# A helical minibinder against the CBM20 domain of a fungal monooxygenase

The surface considered here combined strands and adjoining loops, with aromatic and aliphatic side chains set among small polar residues. It belonged to the CBM20 domain of AA13 family lytic polysaccharide monooxygenase A from *Pyricularia oryzae*.

Target sequence: ATPAASVAVTFRSKTTTSVGQTVKIAGSIAQLGGWDASKAPALSASQYTSSNPLWTTTISLPAGATFEYKFIRVESSGAVTYESGANRVYTVPRDCAGTATVDTAWK

Starting binder, 85 residues: SKQMIKDMIAQIKDALNKPDPKDVKGAIQFLKRLAKKDKKFAKKLLRVIKKLEKLLKLVEDGKVDEEDFKRVMKEVIDVLEEILQ

In silico complex, binder last:
């Protein structure tokens, strides 16, 4: 099978939040806002529960691309909090599936 | 956006059974931001914000009735669902 040029990558972050906090994904590539938190895509809490605090989003990304990213939490006040530690690194797979899933937890 | 409102509703529904001042504070701040953006519902949102501010003090003092907490937080859900329509 011919590898797809773009891959629908689903980012899953388990992040416990209080009402009013939201989660975004910021990163080095334009699709993640180029590290501009105001341009970073928001994750959805549609699958979130207190026992499974799941935030998700699906973003179409070029196959084979390598980039850095971090999840950010937008506080109820509007302030932005980045997860701790080093930036995460991801390489978009080159396969025929056209989809990929990245499972993480807030660190 | 409509997705942000849907996410807020889901968070509030999960929070109904355990009074927590952080959740009340979060609801207040979200509704204040929404009232600035959505002038059509601003008066209704401000009324609910006032109820939440009273509720917050009770939750912080450990004096909140659980049924009162649920009632006020459900009012938040109701106004948010109205905005989604």
């Amino acid at each position: 099978a011919t590898p797809a040029a773009s891959v629908a990558v689903t980012f899953r972050s388990k992040t416990t939040t209080s009402v009013g906090q939201t989660v975004k994904i910021a990163g080095s590539i334009a699709q993640l806002g180029g590290w501009d938190a105001s341009k970073a895509p928001a994750l959805s809490a549609s699958q979130y529960t207190s026992s499974n605090p799941l935030w998700t989003t699906t973003i179409s990304l070029p196959a084979g691309a390598t980039f850095e990213y971090k999840f950010i939490r937008v506080e109820s006040s509007g302030a932005v909090t980045y997860e701790s530690g080093a930036n995460r690194v991801y390489t978009v797979p080159r396969d025929c599936a056209g989809t990929a899933t990245v499972d993480t937890a807030w660190k | 956006s409509k997705q942000m409102i849907k996410d807020m509703i889901a968070q509030i529904k999960d929070a109904l059974n355990k009074p927590d001042p952080k959740d009340v504070k979060g609801a207040i701040q979200f509704l204040k931001r929404l009232a600035k953006k959505d002038k059509k519902f601003a008066k209704k949102l401000l009324r609910v914000i006032k109820k939440l501010e009273k509720l917050l003090k009770l939750v912080e003092d450990g004096k909140v009735d659980e049924e009162d907490f649920k009632r006020v937080m459900k009012e938040v859900i109701d106004v948010l669902e109205e905005i989604l329509q």

All structures and outcomes below came from prediction, and no affinity was measured. Each mutant was made from, and compared with, the best design so far. Initially this was the starting binder, which could not be placed reliably on the target.

## Aspartate 7 to threonine, glutamine 11 to valine and arginine 33 to glutamine

These three changes left the binder ranking as poorly as before. Two lay in helix 1 and the third in helix 2, but neither design had a dependable pose from which to read contacts. The starting sequence was retained.

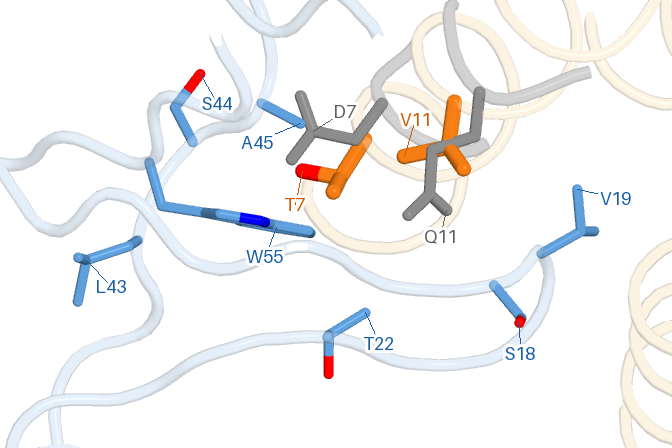
Glutamine 11 to valine and aspartate 7 to threonine, with old side chains in gray, new ones in orange and target residues, including Val19, Ala45 and Trp55, in blue. Only one of the repeated predictions is pictured each time, with dashes for its possible hydrogen bonds; a bond that most other predictions lack is treated as absent in the text.

## Lysine 22 to glutamate

The Glu22 mutant ranked no better than the start. Reversing this charge on helix 2 left the binder's placement unresolved, and the change was dropped.

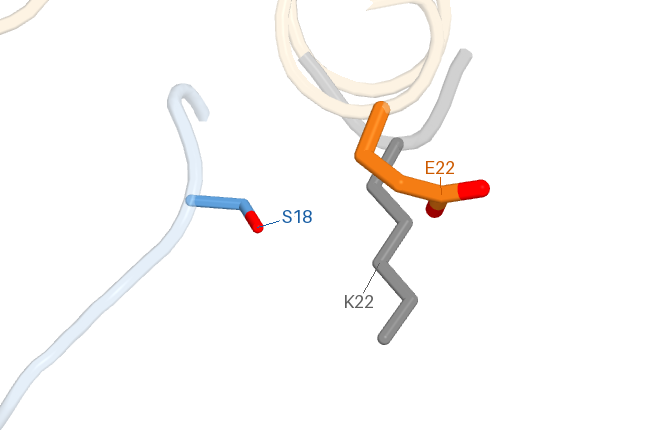
Lysine 22 to glutamate, with target Ser18.

## Glutamine 11 to leucine

Leucine at position 11 came out far ahead in the prediction and was carried forward. The binder now adopted a defined pose, with Leu11 on helix 1 resting against target Val19, Tyr48 and Trp55. These residues formed a hydrophobic patch, which probably suited leucine better than a polar amide that is costly to remove from water. Valine had brought no such gain, perhaps because it was too short, although its accompanying changes clouded the comparison.

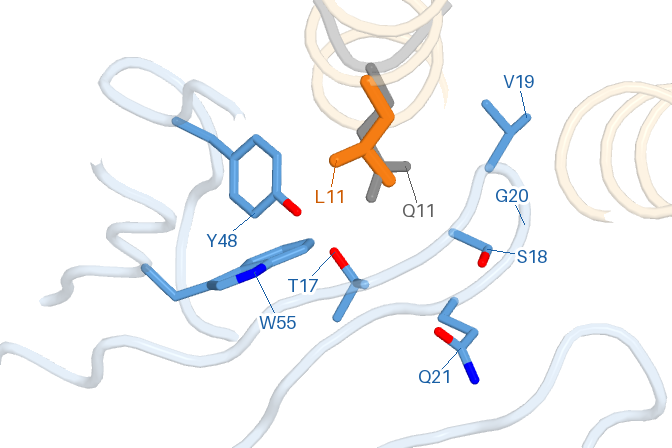
Glutamine 11 to leucine, with target Val19, Tyr48 and Trp55.

## Glycine 26 to glutamate

Glutamate at position 26 was expected to reduce affinity greatly and was rejected. Gly26, on helix 2, had just grazed target Val19, Gly20 and Ser76, whereas the mutant had no reliable pose. Glycine's lack of a side chain may have let the helix approach these loops closely.

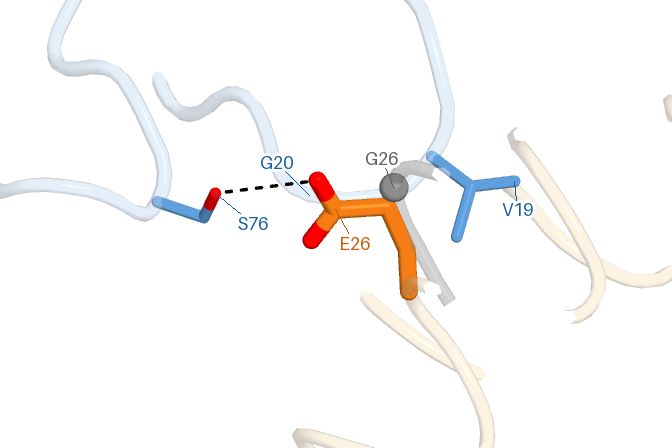
Glycine 26 to glutamate, with target Val19, Gly20 and Ser76.

## Glycine 26 to asparagine

The Asn26 mutant ranked far worse, so glycine stayed. Its light contact with the target loops again gave way to an uncertain placement. Because asparagine is neutral, charge alone could not explain both results, and crowding seemed the likelier cause.

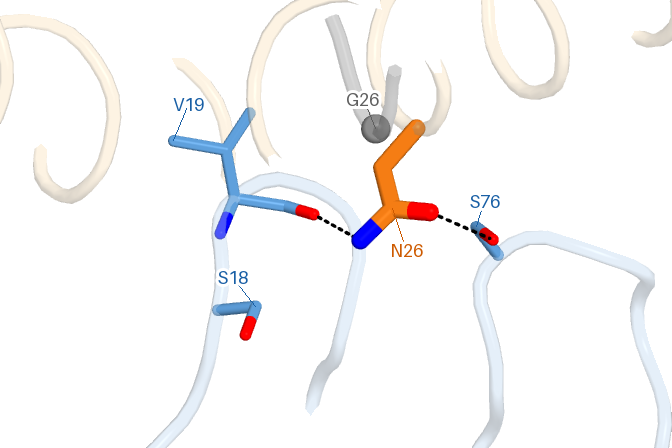
Glycine 26 to asparagine, with target Ser18, Val19 and Ser76.

## Aspartate 7 to valine, methionine 8 to serine and glutamine 29 to serine

This combination fell far behind in the prediction and was discarded. Asp7 had lain against target Ser44, Ala45 and Trp55 and hydrogen-bonded to the Ala45 backbone. Val7 met target Thr22 and Trp55 without that bond, while Ser8, also on helix 1, gave up methionine's contacts with target Val19 and Gly20.

On helix 2, Ser29 bonded to the backbone of target Ser76, a residue Gln29 had leaned against, and binder Arg33 gained a bond to the target's Ser77 backbone. The losses on helix 1 plausibly outweighed these gains, but no single change could be blamed.

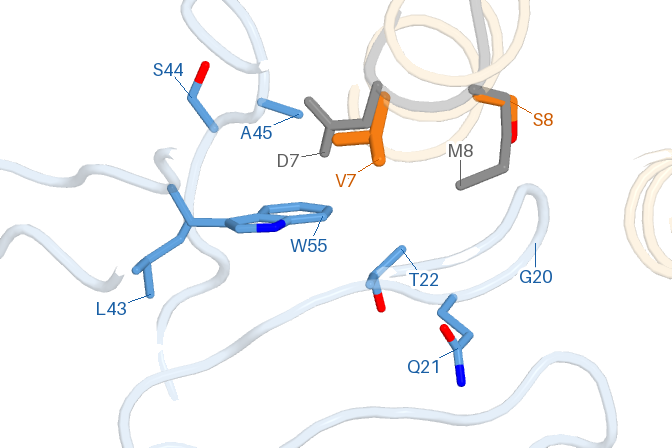
Aspartate 7 to valine and methionine 8 to serine, with target Gly20, Thr22, Ala45 and Trp55.

## Aspartate 7 to asparagine

Asparagine at position 7 was expected to enhance affinity, and this mutant became the best design so far. Asn7 preserved aspartate's contacts and added a hydrogen bond to the backbone of target Leu43. An amide can donate hydrogen bonds as well as accept them, which probably made it a better partner for exposed backbone than a carboxylate. Nearby, binder Gln3 came into contact with target Ala42 and Ser44, and binder Met4 with target Thr22.

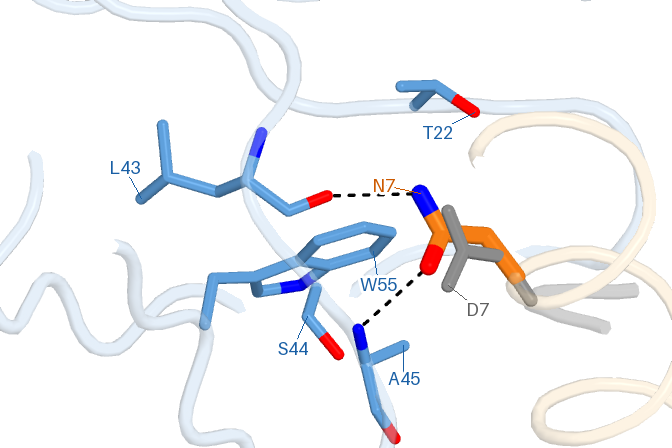
Aspartate 7 to asparagine, with target Leu43, Ser44, Ala45 and Trp55.

## Methionine 4 to asparagine, leucine 11 to methionine and aspartate 14 to arginine

Together, these helix 1 changes ranked about level with the best design so far and were not adopted. Asn4 only brushed target Thr22, where methionine had rested. Met11 contacted target Ala45 and Tyr48 but lost Val19 and Trp55. Asp14 had touched target Thr49 and hydrogen-bonded to Ser50, whereas Arg14 bonded to the target backbone at Ala45, Ser46 and Tyr48. The new polar interactions may have offset the lost packing.

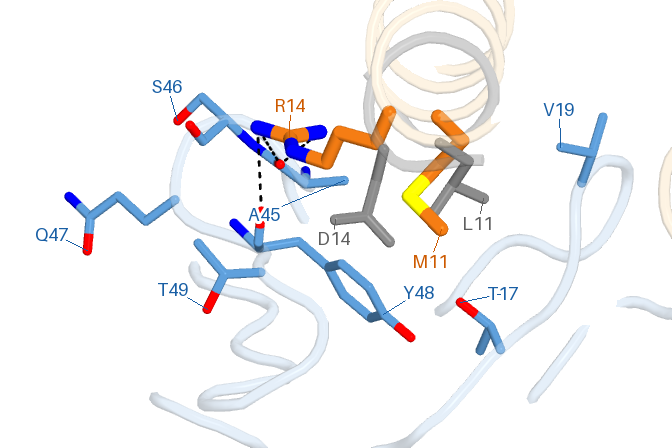
Leucine 11 to methionine and aspartate 14 to arginine, with target Val19, Ala45, Ser46 and Tyr48.

## Methionine 8 to threonine, isoleucine 12 to threonine and aspartate 14 to valine

The mutant carrying these changes ranked better, and all three were kept. Met8 had contacted target Gly20 and Gln21, and Ile12 target Val19, but the threonines only skimmed that loop. Val14 exchanged aspartate's hydrogen bonds for packing against target Tyr48 and Ser50. Meanwhile, binder Leu11 reached target Ala45, and binder Phe30 reached target Gly20. Smaller side chains beside the loop and a nonpolar one beside the tyrosine may have seated the helices better, although their contributions were not separated.

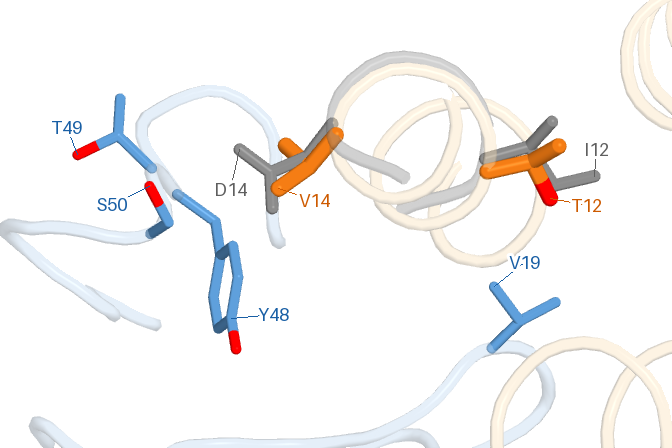
Aspartate 14 to valine and isoleucine 12 to threonine, with target Val19, Tyr48, Thr49 and Ser50.

## Asparagine 7 to methionine, threonine 12 to methionine and glycine 26 to tyrosine

A large reduction in affinity was predicted for this mutant, which was set aside. It could no longer be positioned with confidence. Methionine could not reproduce the hydrogen bonds from Asn7 to the target backbone and, by this stage, to target Thr22. The other changes added bulk where the binder had lightly met target Val19. Either effect might have unseated it.

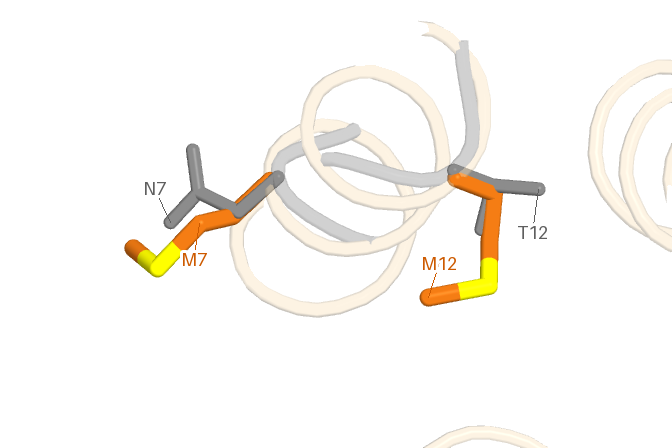
Asparagine 7 to methionine and threonine 12 to methionine, with the old binder laid onto the new pose and no target residue near enough to draw.

## Lysine 22 to tyrosine

Tyrosine at position 22 left the ranking essentially unchanged, and lysine was retained. Both residues made only glancing contact with target Ser18, suggesting a peripheral position. Binder Leu11 lost its contact with target Ala45, and binder Gln29 its bond to target Ser76 and contact with Ser77, at no evident cost.

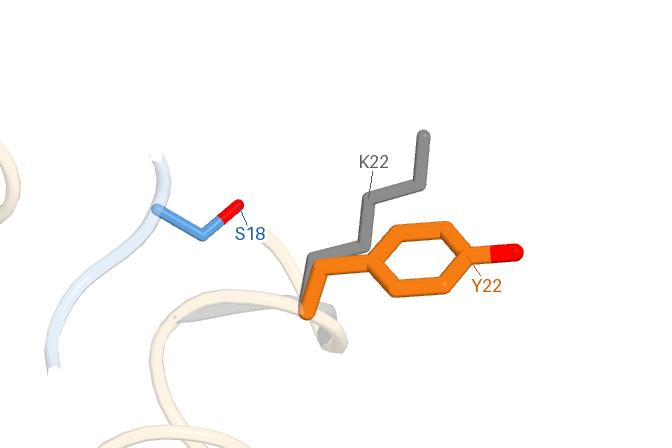
Lysine 22 to tyrosine, with target Ser18.

## Threonine 12 to leucine, valine 14 to threonine and alanine 27 to tyrosine

With these changes the design came out far behind, and none was kept. No dependable pose remained. Thr12 and, on helix 2, Ala27 had both grazed target Val19, so larger residues may have crowded it. Thr14 also introduced a hydroxyl where valine had met target Tyr48 and Ser50. These possible causes could not be distinguished.

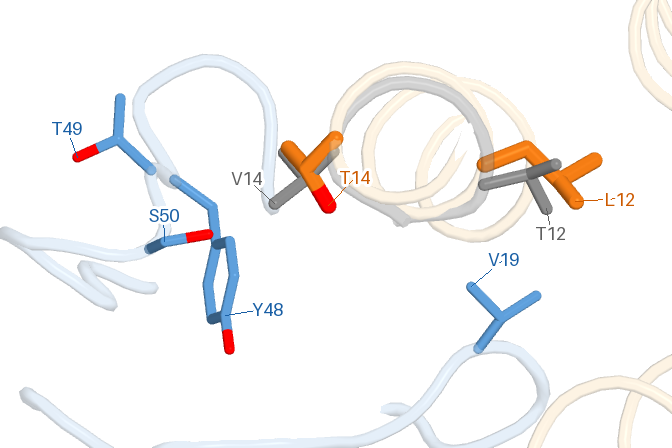
Valine 14 to threonine and threonine 12 to leucine, with target Val19, Tyr48 and Ser50.

## Methionine 4 to isoleucine, leucine 11 to methionine and glycine 26 to histidine

This mutant ranked worse and was not carried forward. Ile4 kept methionine's contact with target Thr22 but not with Val74. Met11 stayed on the hydrophobic patch, trading target Ala45 for Thr17 and Ser18. His26 hydrogen-bonded to target Ser18 and lay against Ser76, so a side chain here did not always abolish the pose. However, binder Val14 lost target Ser50, and binder Gln29 lost target Ser77, perhaps reflecting an unfavorable shift of the helices.

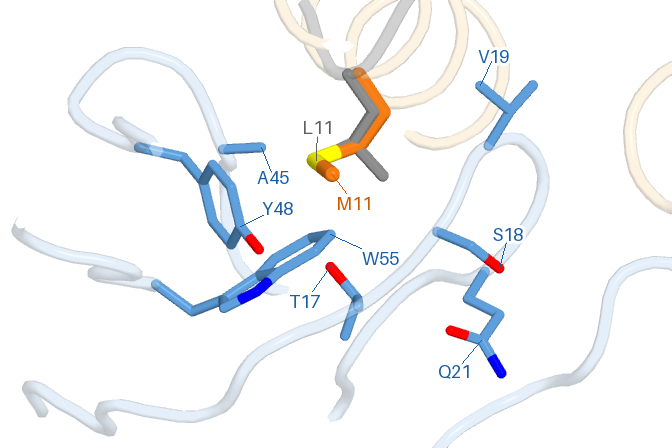
Leucine 11 to methionine, with target Thr17, Ser18, Val19, Tyr48 and Trp55.

## Methionine 4 to glutamate

Glutamate at position 4 was expected to reduce affinity, so methionine remained. Glu4 still touched target Thr22 but no longer Val74, and binder Leu11 lost contact with target Ala45. A carboxylate was probably a poorer neighbor for valine than methionine's flexible, nonpolar chain.

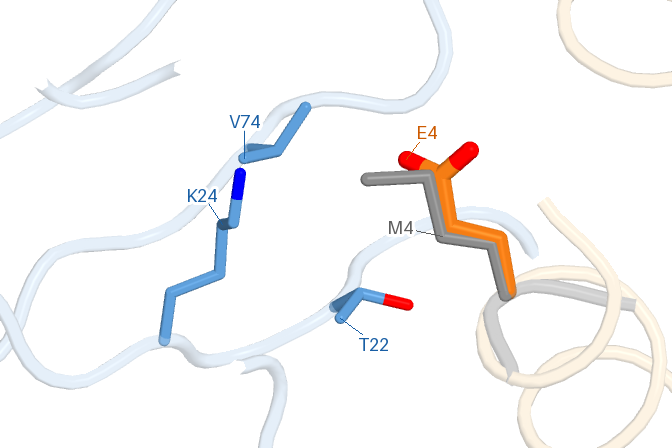
Methionine 4 to glutamate, with target Thr22, Lys24 and Val74.

## The final design and the target's preferences

The best design overall carried Asn7, Thr8, Leu11, Thr12 and Val14. It ranked far better than the start and had a confidently predicted interface.

Final sequence: SKQMIKNTIALTKVALNKPDPKDVKGAIQFLKRLAKKDKKFAKKLLRVIKKLEKLLKLVEDGKVDEEDFKRVMKEVIDVLEEILQ

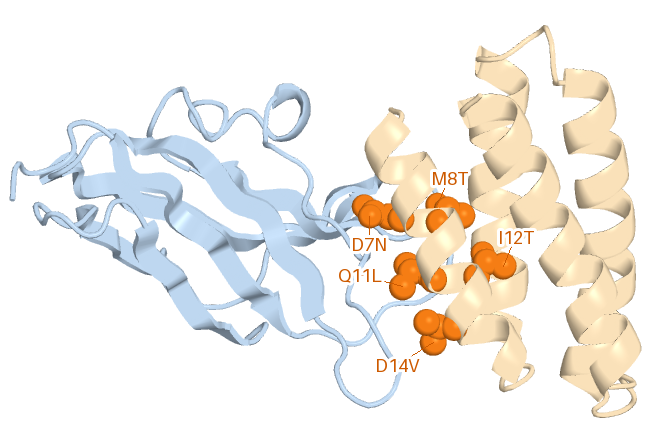
The final complex, with the target in pale blue, the binder in pale orange and side chains that differ from the start as orange spheres.

The predictions favored an interface centered on helix 1. The clearest preferences were for leucine at position 11, against target Val19, Ala45, Tyr48 and Trp55, and for an amide at position 7, bonding to target Thr22 and the backbone of Leu43 and Ala45. Nonpolar residues flanked this pair, with Met4 beside target Thr22 and Val74, and Val14 beside target Tyr48. Val14 was supported only jointly with the threonines at positions 8 and 12.

On helix 2, Asp23 bonded to the backbone of target Val19, Phe30 covered target Gly20, and Gln29 and Arg33 engaged the target's Ser76 loop, although none was varied alone. The predictions favored keeping glycine at position 26 and avoiding glutamate at position 4. Less directly, the combined changes argued against nonpolar residues at position 7 and added bulk at positions 12 and 27.